Side-chain changes in a nanobody against a Nitrosomonadales cAMP-binding domain

The nanobody covered a mostly helical surface, bordered by a strand and loops, where hydrophobic side chains lay among charged and polar ones. This surface belonged to the target, a Nitrosomonadales cAMP-binding domain of the kind found in CRP and in regulatory subunits of cAMP-dependent protein kinases.

Target sequence: MLPSHSPKQNRILAALPLEDYGRLFPYLELTSMPLGQTIYEPDSSITHVYFPTTSTVVPLYGVENGSSVQLSIIGNEGLTGISSLLGGDSTPSGVVVQCAGSGYRVKVNTLKKEFDSGGKLQHLVLRFTQALMTQTAQNAVCNRHHNIEQQLCRFLLMSQDRLSSDEMQMTHEQIAIMLGVRRESVTQAALKLQMIGAIQYSRGHITVVDREELENTVCECYTVVNNEYDRLLWNEPASDPAGNPAKPETSEELWPVT

Starting nanobody: QVQLVETGGGLVQAGGSLRLSCAASGSTFNTAAMGWFRQAPGKEREFVATISSRSGITYYADSVKGRFTISRDNGKNMVYLQMHSLKPEDTAIYYCAALSRNRSTGRLSIDYWGQGTQVTVSS

The two are predicted to dock like this:
């Protein structure tokens, strides 16, 4: 049985009203996003915006000695290339694929036309941008103040939230780059998480086997970021508490407009 | 504090079987994740097998998977490593270890180690 692909596996695209989605759908191109692929080079012009579905991507911030730092992760809850919508044609950071998978891309000019109309896409993208700023700031705090096991739990929970699978194709070296620590420290932390039964890892794969154990070990930073995404993007009033359940598939009810 | 004592090591022919036992004394055994580690002469200590406290979930190093089985008996405060199809490469001192969680910081530490038991596999 072959898996199906749909742009609605991306949560921003899924939250669009049917009419808005219908205007974009013909221009959305399914694309393979293999591990380590460069989505954007630093300072290069952005020609496409990407909506991950089963992949994750990370902004890559280089330093003079040729190394880089990764402070955020973007998956199916968001998009890349936001600077092209907000007024910049490029960005000093690159973006690379951290977890292999798929996504959809669209030419900037097509998406910018829809964004500039001031409708639901604009509201979703701007609220996602605010949540991403919170994620970036909170991850910087976590990296400064919390131990490696807590940071690894945060990374795994955030990754699991953005993927459709409990299994992640990541090496300890790649996680070390994301966390800004040595690979050996990630290996030691992963062994401890494996000992408590939270994860299993082998040969570039990490499987979350008991999410509750990760939640018992993680610092508050995961909850702060998760609550911000929920507050800005996913939290909506129930439409009728007396009789009608919320309609989670209709995107008009995520962002009520009077 | 947890104190750990390993028993059951010895000399065995290749292809043979051996069962290691780890007796725990002191507080908090039932809440501790437990593991077996080994160290061959001139090599670093390596992971062999672990068993979680809450769910009893087990994990094995690739080199022992399918040949070794970790188990625990919380009523007796015991952890076991059943070893089958032993190879000369399994020759090492085997250590029982306990992982603790600091309740105020959430930090995980493998703070408790036994003194070890020698396993020698002859060809």
């Amino acid at each position: 049985m072959l898996p199906s692909h749909s742009p609605k596996q991306n949560r921003i695209l899924a939250a669009l009203p049917l009419e808005d989605y219908g205007r974009l759908f013909p221009y959305l191109e399914l694309t393979s996003m293999p591990l380590g692929q460069t989505i954007y080079e630093p300072d290069s012009s952005i020609t496409h915006v990407y909506f991950p579905t089963t992949s994750t991507v990370v902004p890559l911030y280089g330093v003079e000695n040729g190394s880089s730092v990764q402070l955020s992760i973007i998956g199916n809850e968001g998009l890349t290339g936001i600077s092209s919508l907000l007024g910049g044609d490029s960005t000093p950071s690159g973006v690379v694929v951290q977890c292999a998978g798929s996504g959809y891309r669209v030419k900037v000019n097509t998406l910018k036309k829809e964004f500039d109309s001031g409708g639901k896409l604009q509201h979703l993208v701007l609220r996602f941008t605010q949540a991403l700023m919170t994620q970036t700031a909170q991850n910087a705090v976590c990296n400064r103040h919390h131990n490696i096991e807590q940071q690894l739990c945060r990374f795994l929970l955030m990754s699991q939230d953005r993927l459709s699978s409990d299994e992640m194709q990541m090496t300890h070296e790649q996680i070390a780059i994301m966390l800004g620590v040595r690979r050996e420290s990630v290996t030691q932390a992963a062994l401890k998480l494996q000992m408590i039964g939270a994860i299993q890892y082998s040969r570039g794969h990490i499987t979350v086997v008991d999410r509750e154990e990760l939640e018992n070990t993680v610092c508050e930073c995961y909850t702060v970021v998760n609550n911000e995404y929920d507050r800005l993007l996913w939290n909506e009033p129930a439409s009728d508490p007396a009789g009608n359940p919320a309609k989670p598939e209709t995107s008009e009810e995520l962002w009520p407009v009077t | 504090q947890v104190q750990l004592v390993e028993t059951g090591g010895g000399l065995v022919q290749a292809g043979g079987s051996l069962r290691l036992s780890c007796a725990a004394s002191g507080s908090t055994f039932n809440t501790a994740a437990m593991g077996w580690f080994r160290q061959a002469p001139g090599k670093e200590r390596e992971f062999v097998a672990t068993i979680s406290s809450r769910s009893g979930i087990t994990y094995y190093a690739d080199s022992v998977k399918g040949r070794f089985t970790i188990s625990r008996d919380n009523g007796k405060n015991m952890v076991y490593l059943q070893m089958h199809s032993l190879k000369p490469e399994d020759t090492a001192i085997y250590y029982c270890a306990a992982l603790s969680r600091n309740r105020s910081t959430g930090r995980l530490s493998i703070d408790y180690w036994g003194q070890g038991t020698q396993v020698t596999v002859s060809s």

All structures, and every gain, loss or lack of change in binding, were estimated by computation rather than measured. Numbering ran sequentially along each chain, without an antibody scheme. At each step a script changed the parent, meaning the best design so far.

Step 1. The change I110L was made in CDR3, where Ile110 had rested against target Met195. Computed binding went up, and the variant became the parent. Leu110 kept the Met195 contact, while the backbone of binder Leu108 lost its hydrogen bond to target Lys192. The differently branched side chain may have fitted more comfortably, but the contacts did not explain the gain.

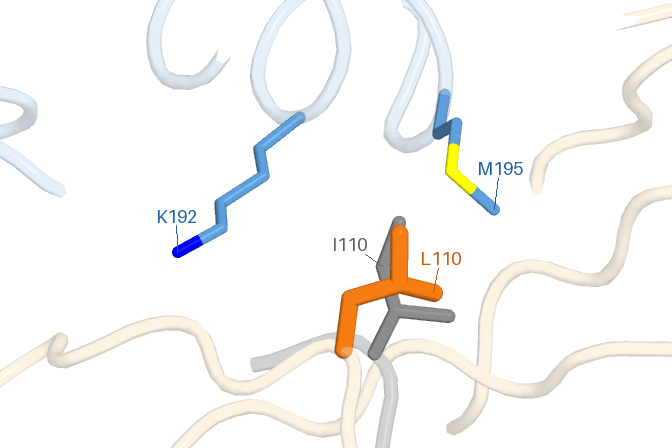
I110L beside target Lys192 and Met195, with the old side chain gray, the new one orange and target residues blue. Here and below, any dashes link polar atoms that lie close in one sampled model; the discussion ignores those that don't recur across predictions.

Step 2. S52F and R54K in CDR2 were combined with L99R in CDR3. Ser52 had touched target Ile196, Arg54 had formed salt bridges with target Asp210, Glu212 and Glu213, and Leu99 had lain against target Lys192 and Met195. The set was predicted to be strongly deleterious and was dropped. The nanobody could no longer be placed reliably. Bulk at position 52 or a positive charge near target Lys192 might have been responsible, but the effects could not be separated.

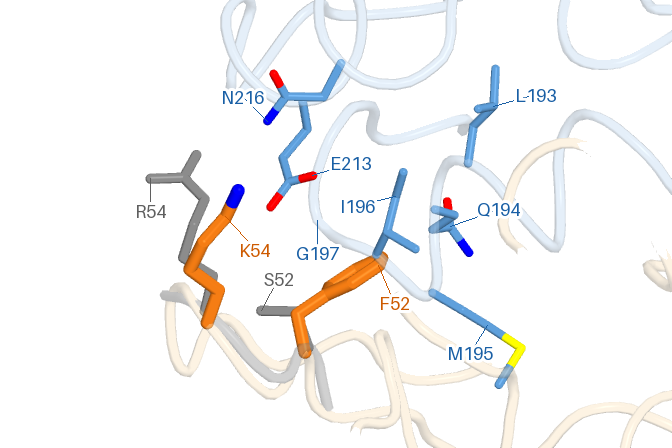
R54K and S52F overlaid on the parent's pose, near target Met195, Ile196, Gly197 and Glu213.

Step 3. G106D put an acidic side chain on a CDR3 glycine that had grazed target Asn216 and Thr217. Computed binding went down, so the parent was kept. Asp106 only brushed target Gln150. Although binder Leu108 regained its hydrogen bond to target Lys192, it left target Thr217, and binder Arg54 lost its salt bridge to target Glu212. Aspartate may have restricted the loop or suited this acidic region poorly.

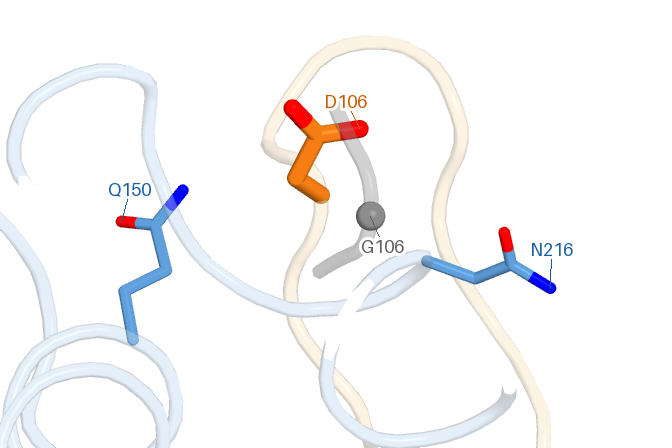
G106D with target Gln150 and Asn216.

Step 4. R101Y replaced a CDR3 arginine that had made a salt bridge to target Glu213 and a hydrogen bond to target Thr217. It was predicted to impair binding severely, and the parent stood. Tyr101 found no stable partner, the nanobody shifted, and binder Ala33 and Ser52 came away from target Ile196. In this parent, the arginine probably helped hold the pose.

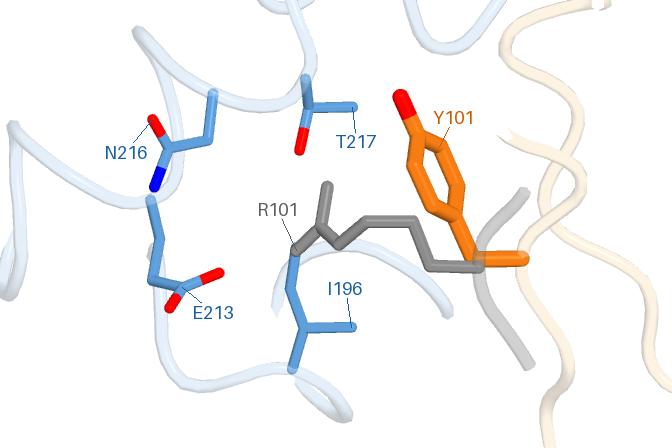
R101Y among target Ile196, Glu213, Asn216 and Thr217.

Step 5. T31I in CDR1, Y59L in CDR2 and R101Y in CDR3 were made together. Thr31 had lacked a lasting contact, and Arg101 had engaged target Glu213 and Thr217. Tyr59 had lain against target Gln194 and Gln200 and hydrogen-bonded to the backbone of target Ile199. The combination was predicted to be beneficial, and all three changes were carried forward. In a shifted pose, Leu59 met target Gln194 and Met195, Tyr101 leaned on target Thr217, and Ile31 still had no steady partner. The backbones of binder Gly106 and Leu108 gained hydrogen bonds to target Asn147 and Lys192, respectively. Since R101Y alone had been deleterious, its effect apparently depended on the accompanying changes, neither of which could be credited individually.

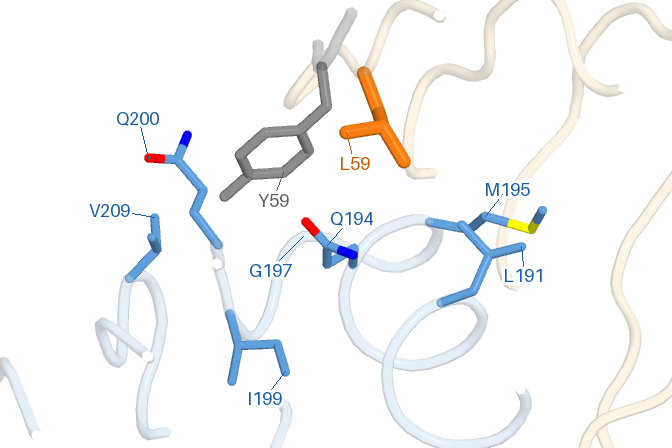
Y59L with target Gln194, Met195, Ile199 and Gln200.

Step 6. R54L removed the CDR2 charge that had paired with target Asp210, Glu212 and Glu213. Computed binding went down, and the change was discarded. Leu54 made only a glancing contact with Glu213, and binder Phe47 lost touch with target Met195. The likely cost was the loss of salt bridges, for which a hydrophobic side chain offered little in return.

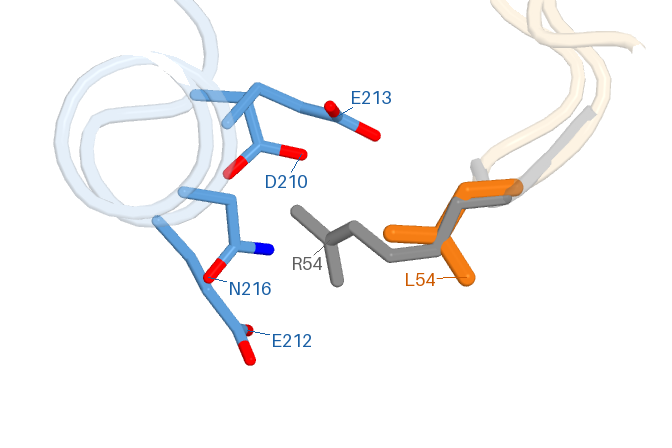
R54L facing target Asp210, Glu212, Glu213 and Asn216.

Step 7. T50G in CDR2 accompanied G106H and L108K in CDR3. Thr50 had touched target Met195, and the Gly106 backbone had hydrogen-bonded to target Asn147. Leu108 had rested on target Lys192 and Ile196, with a backbone hydrogen bond to the lysine. Computed binding went down sharply, leaving the parent in place. No dependable pose emerged. Lost packing around target Met195 and repulsion from target Lys192 were plausible causes, though no change was tested alone.

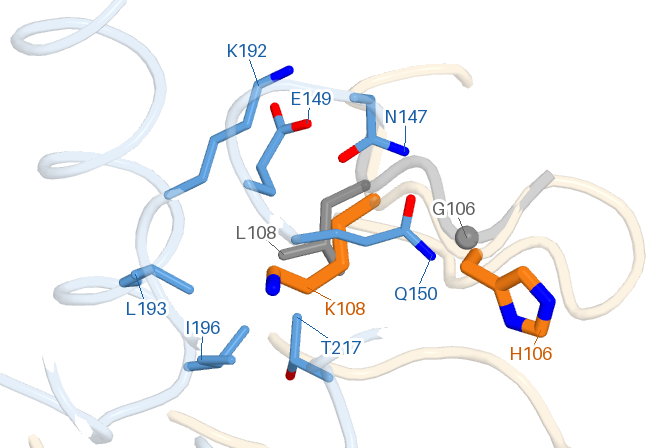
L108K and G106H overlaid on the parent's pose, near target Asn147, Glu149, Lys192 and Ile196.

Step 8. S52I enlarged the CDR2 serine that had sat against target Ile196. The change was predicted to be highly deleterious and was not kept. Ile52 still reached Ile196, but the nanobody moved. Binder Arg54 lost its salt bridge to target Asp210, while binder Glu44, in the framework, gained one to target Arg183. The shift suggested too little room for a larger, branched side chain.

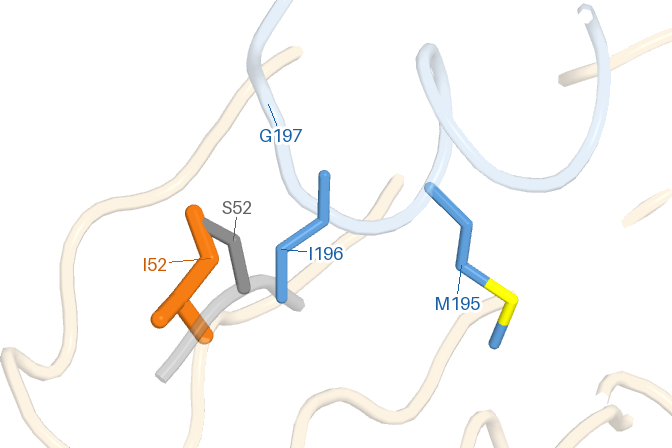
S52I next to target Met195, Ile196 and Gly197.

Step 9. R107S shortened a CDR3 arginine that had only skimmed target Asn147 and Glu149. The predicted effect was neutral, and the parent retained arginine. Ser107 formed a hydrogen bond to Asn147. Such a bond may have been worth little more than the interactions with water that it replaced.

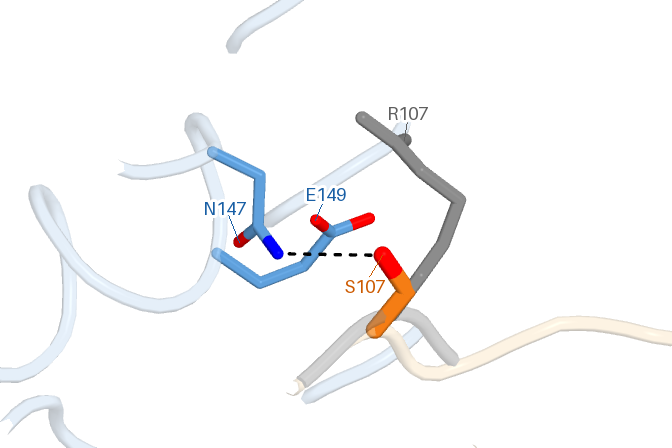
R107S with target Asn147 and Glu149.

Step 10. I51L and S55V in CDR2 were joined by L108F in CDR3. Ile51 had grazed target Met195, Ser55 had hydrogen-bonded to target Asp210, and Leu108 had contacted target Lys192 and Ile196. Computed binding stayed about level, and none of the changes was adopted. Phe108 preserved the leucine's contacts and also reached target Glu149 and Thr217. Val55 lost the hydrogen bond, and Leu51 remained marginal. Gains and losses may have cancelled.

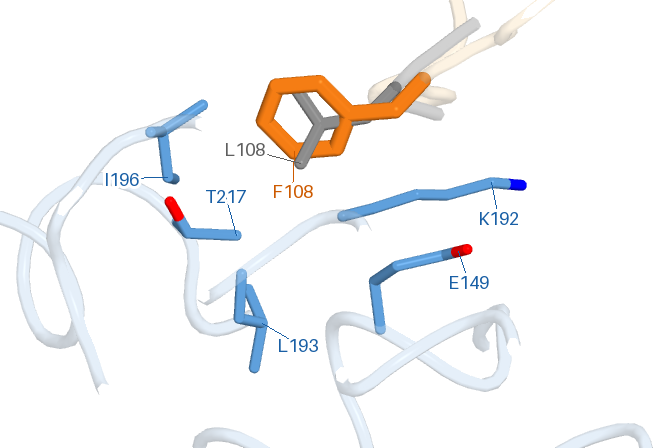
L108F among target Glu149, Lys192, Ile196 and Thr217.

Step 11. T50Y, S52T and I57S all fell in CDR2, where the old residues had touched target Met195, Ile196 and Gly197, respectively. Together they were predicted to impair binding greatly, and the parent was retained. The variant's placement was too uncertain to assign contacts. Crowding at positions 50 and 52, or reduced packing at 57, could have contributed.

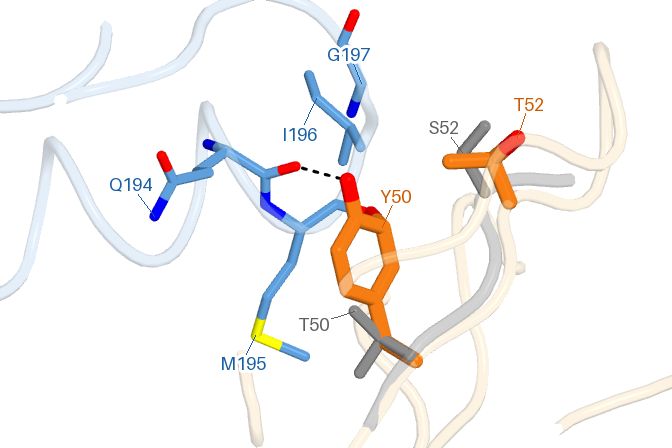
S52T and T50Y overlaid on the parent's pose, beside target Gln194, Met195, Ile196 and Gly197.

Step 12. L99V trimmed the CDR3 leucine that had lain against target Lys192 and Met195. It was predicted to improve binding, and this variant became the parent. Val99 contacted target Met195 and Ile196. The binder's framework residues Phe37 and Phe47 reached target Leu191, and binder Thr50 gained a hydrogen bond to the Met195 backbone. The shorter hydrophobic side chain probably let the nanobody settle more closely around this helix.

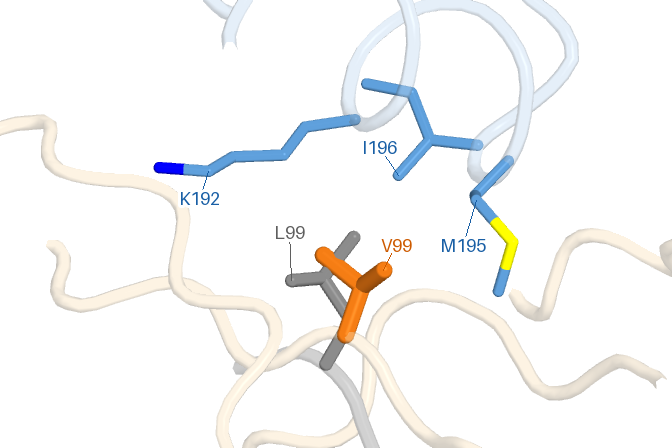
L99V with target Lys192, Met195 and Ile196.

Step 13. R54Y replaced the CDR2 arginine, which in this parent had a salt bridge only to target Glu213. Computed binding was essentially unchanged, and arginine stayed. Tyr54 made no persistent contact, and binder Ile57 parted from target Val209. Arg54 was less engaged than it had been in step 6, which might explain why it was dispensable here, although the replacement also differed.

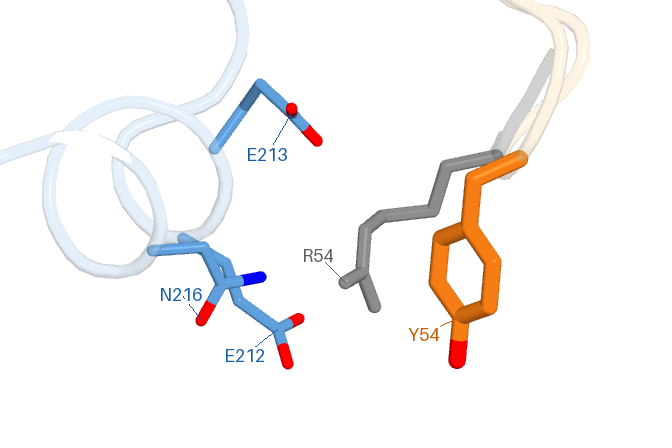
R54Y near target Glu212, Glu213 and Asn216.

Step 14. S52M put a long, flexible side chain where the CDR2 serine had met target Ile196. Computed binding went down steeply, and the change was rejected. No reliable binding arrangement was found. Taken with S52I, this pointed to size, more than branching, as the likely limit.

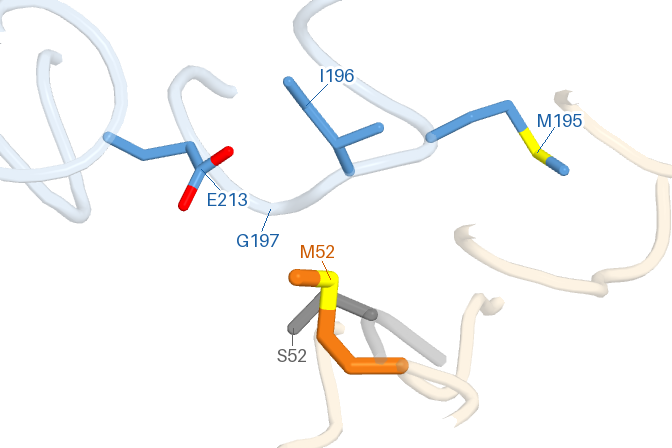
S52M with target Met195, Ile196, Gly197 and Glu213.

Step 15. I51M, S52R and L59F were combined in CDR2. Ile51 had brushed target Met195, Ser52 had touched target Ile196, and Leu59 had nestled among target Gln194, Gly197, Gln200 and Val209. The set was predicted to be strongly deleterious, so the parent remained. The pose was again uncertain. Poor tolerance of arginine would fit the other results at position 52, but its effect was not isolated.

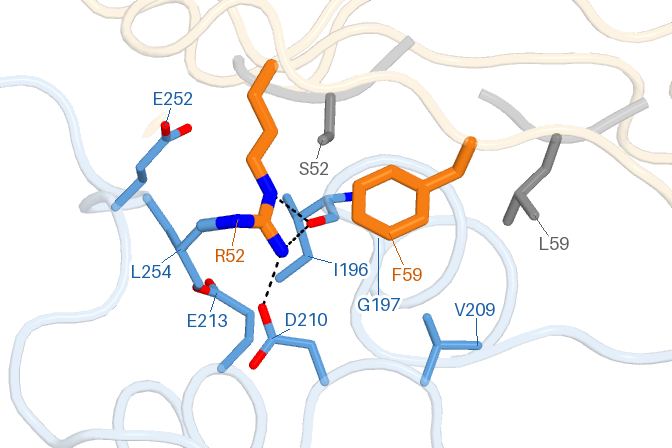
L59F and S52R with target Ile196, Gly197, Val209, Asp210 and Glu213.

The best design overall came from step 12 and carried T31I, Y59L, L99V, R101Y and I110L. Its computed binding was far better than that of the starting nanobody, and its interface was modelled with confidence.

Final nanobody: QVQLVETGGGLVQAGGSLRLSCAASGSTFNIAAMGWFRQAPGKEREFVATISSRSGITLYADSVKGRFTISRDNGKNMVYLQMHSLKPEDTAIYYCAAVSYNRSTGRLSLDYWGQGTQVTVSS

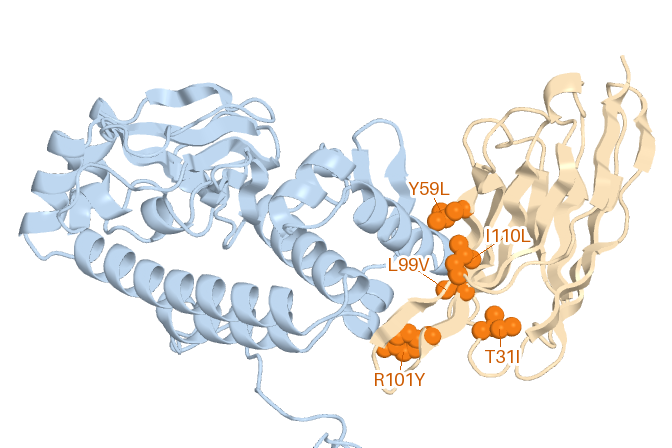
The final complex, with the target pale blue, the binder pale orange and side chains that differ from the start as orange spheres.

The predictions favored a binder fitted closely around target Leu191, Met195 and Ile196. Compact side chains on binder Ala33, Thr50, Ser52 and Val99 covered the latter two, while the binder's aromatic Phe37 and Phe47 and aliphatic Leu110 met Leu191. On one flank, hydrophobic binder Ile57 and Leu59 lay over target Gly197 and Val209. On the other, the CDR3 backbone hydrogen-bonded to target Asn147 and Lys192, and binder position 108 accommodated leucine or, alongside other changes, phenylalanine.

Arginine at binder positions 54 and 101 was favored near target Glu213 in some parents, but was replaceable in other settings. The predictions most clearly disfavored enlarging binder Ser52, and also went against aspartate at binder position 106. They argued more tentatively against positive charges at binder positions 99 and 108 and large size changes at 50, since those appeared only in combinations.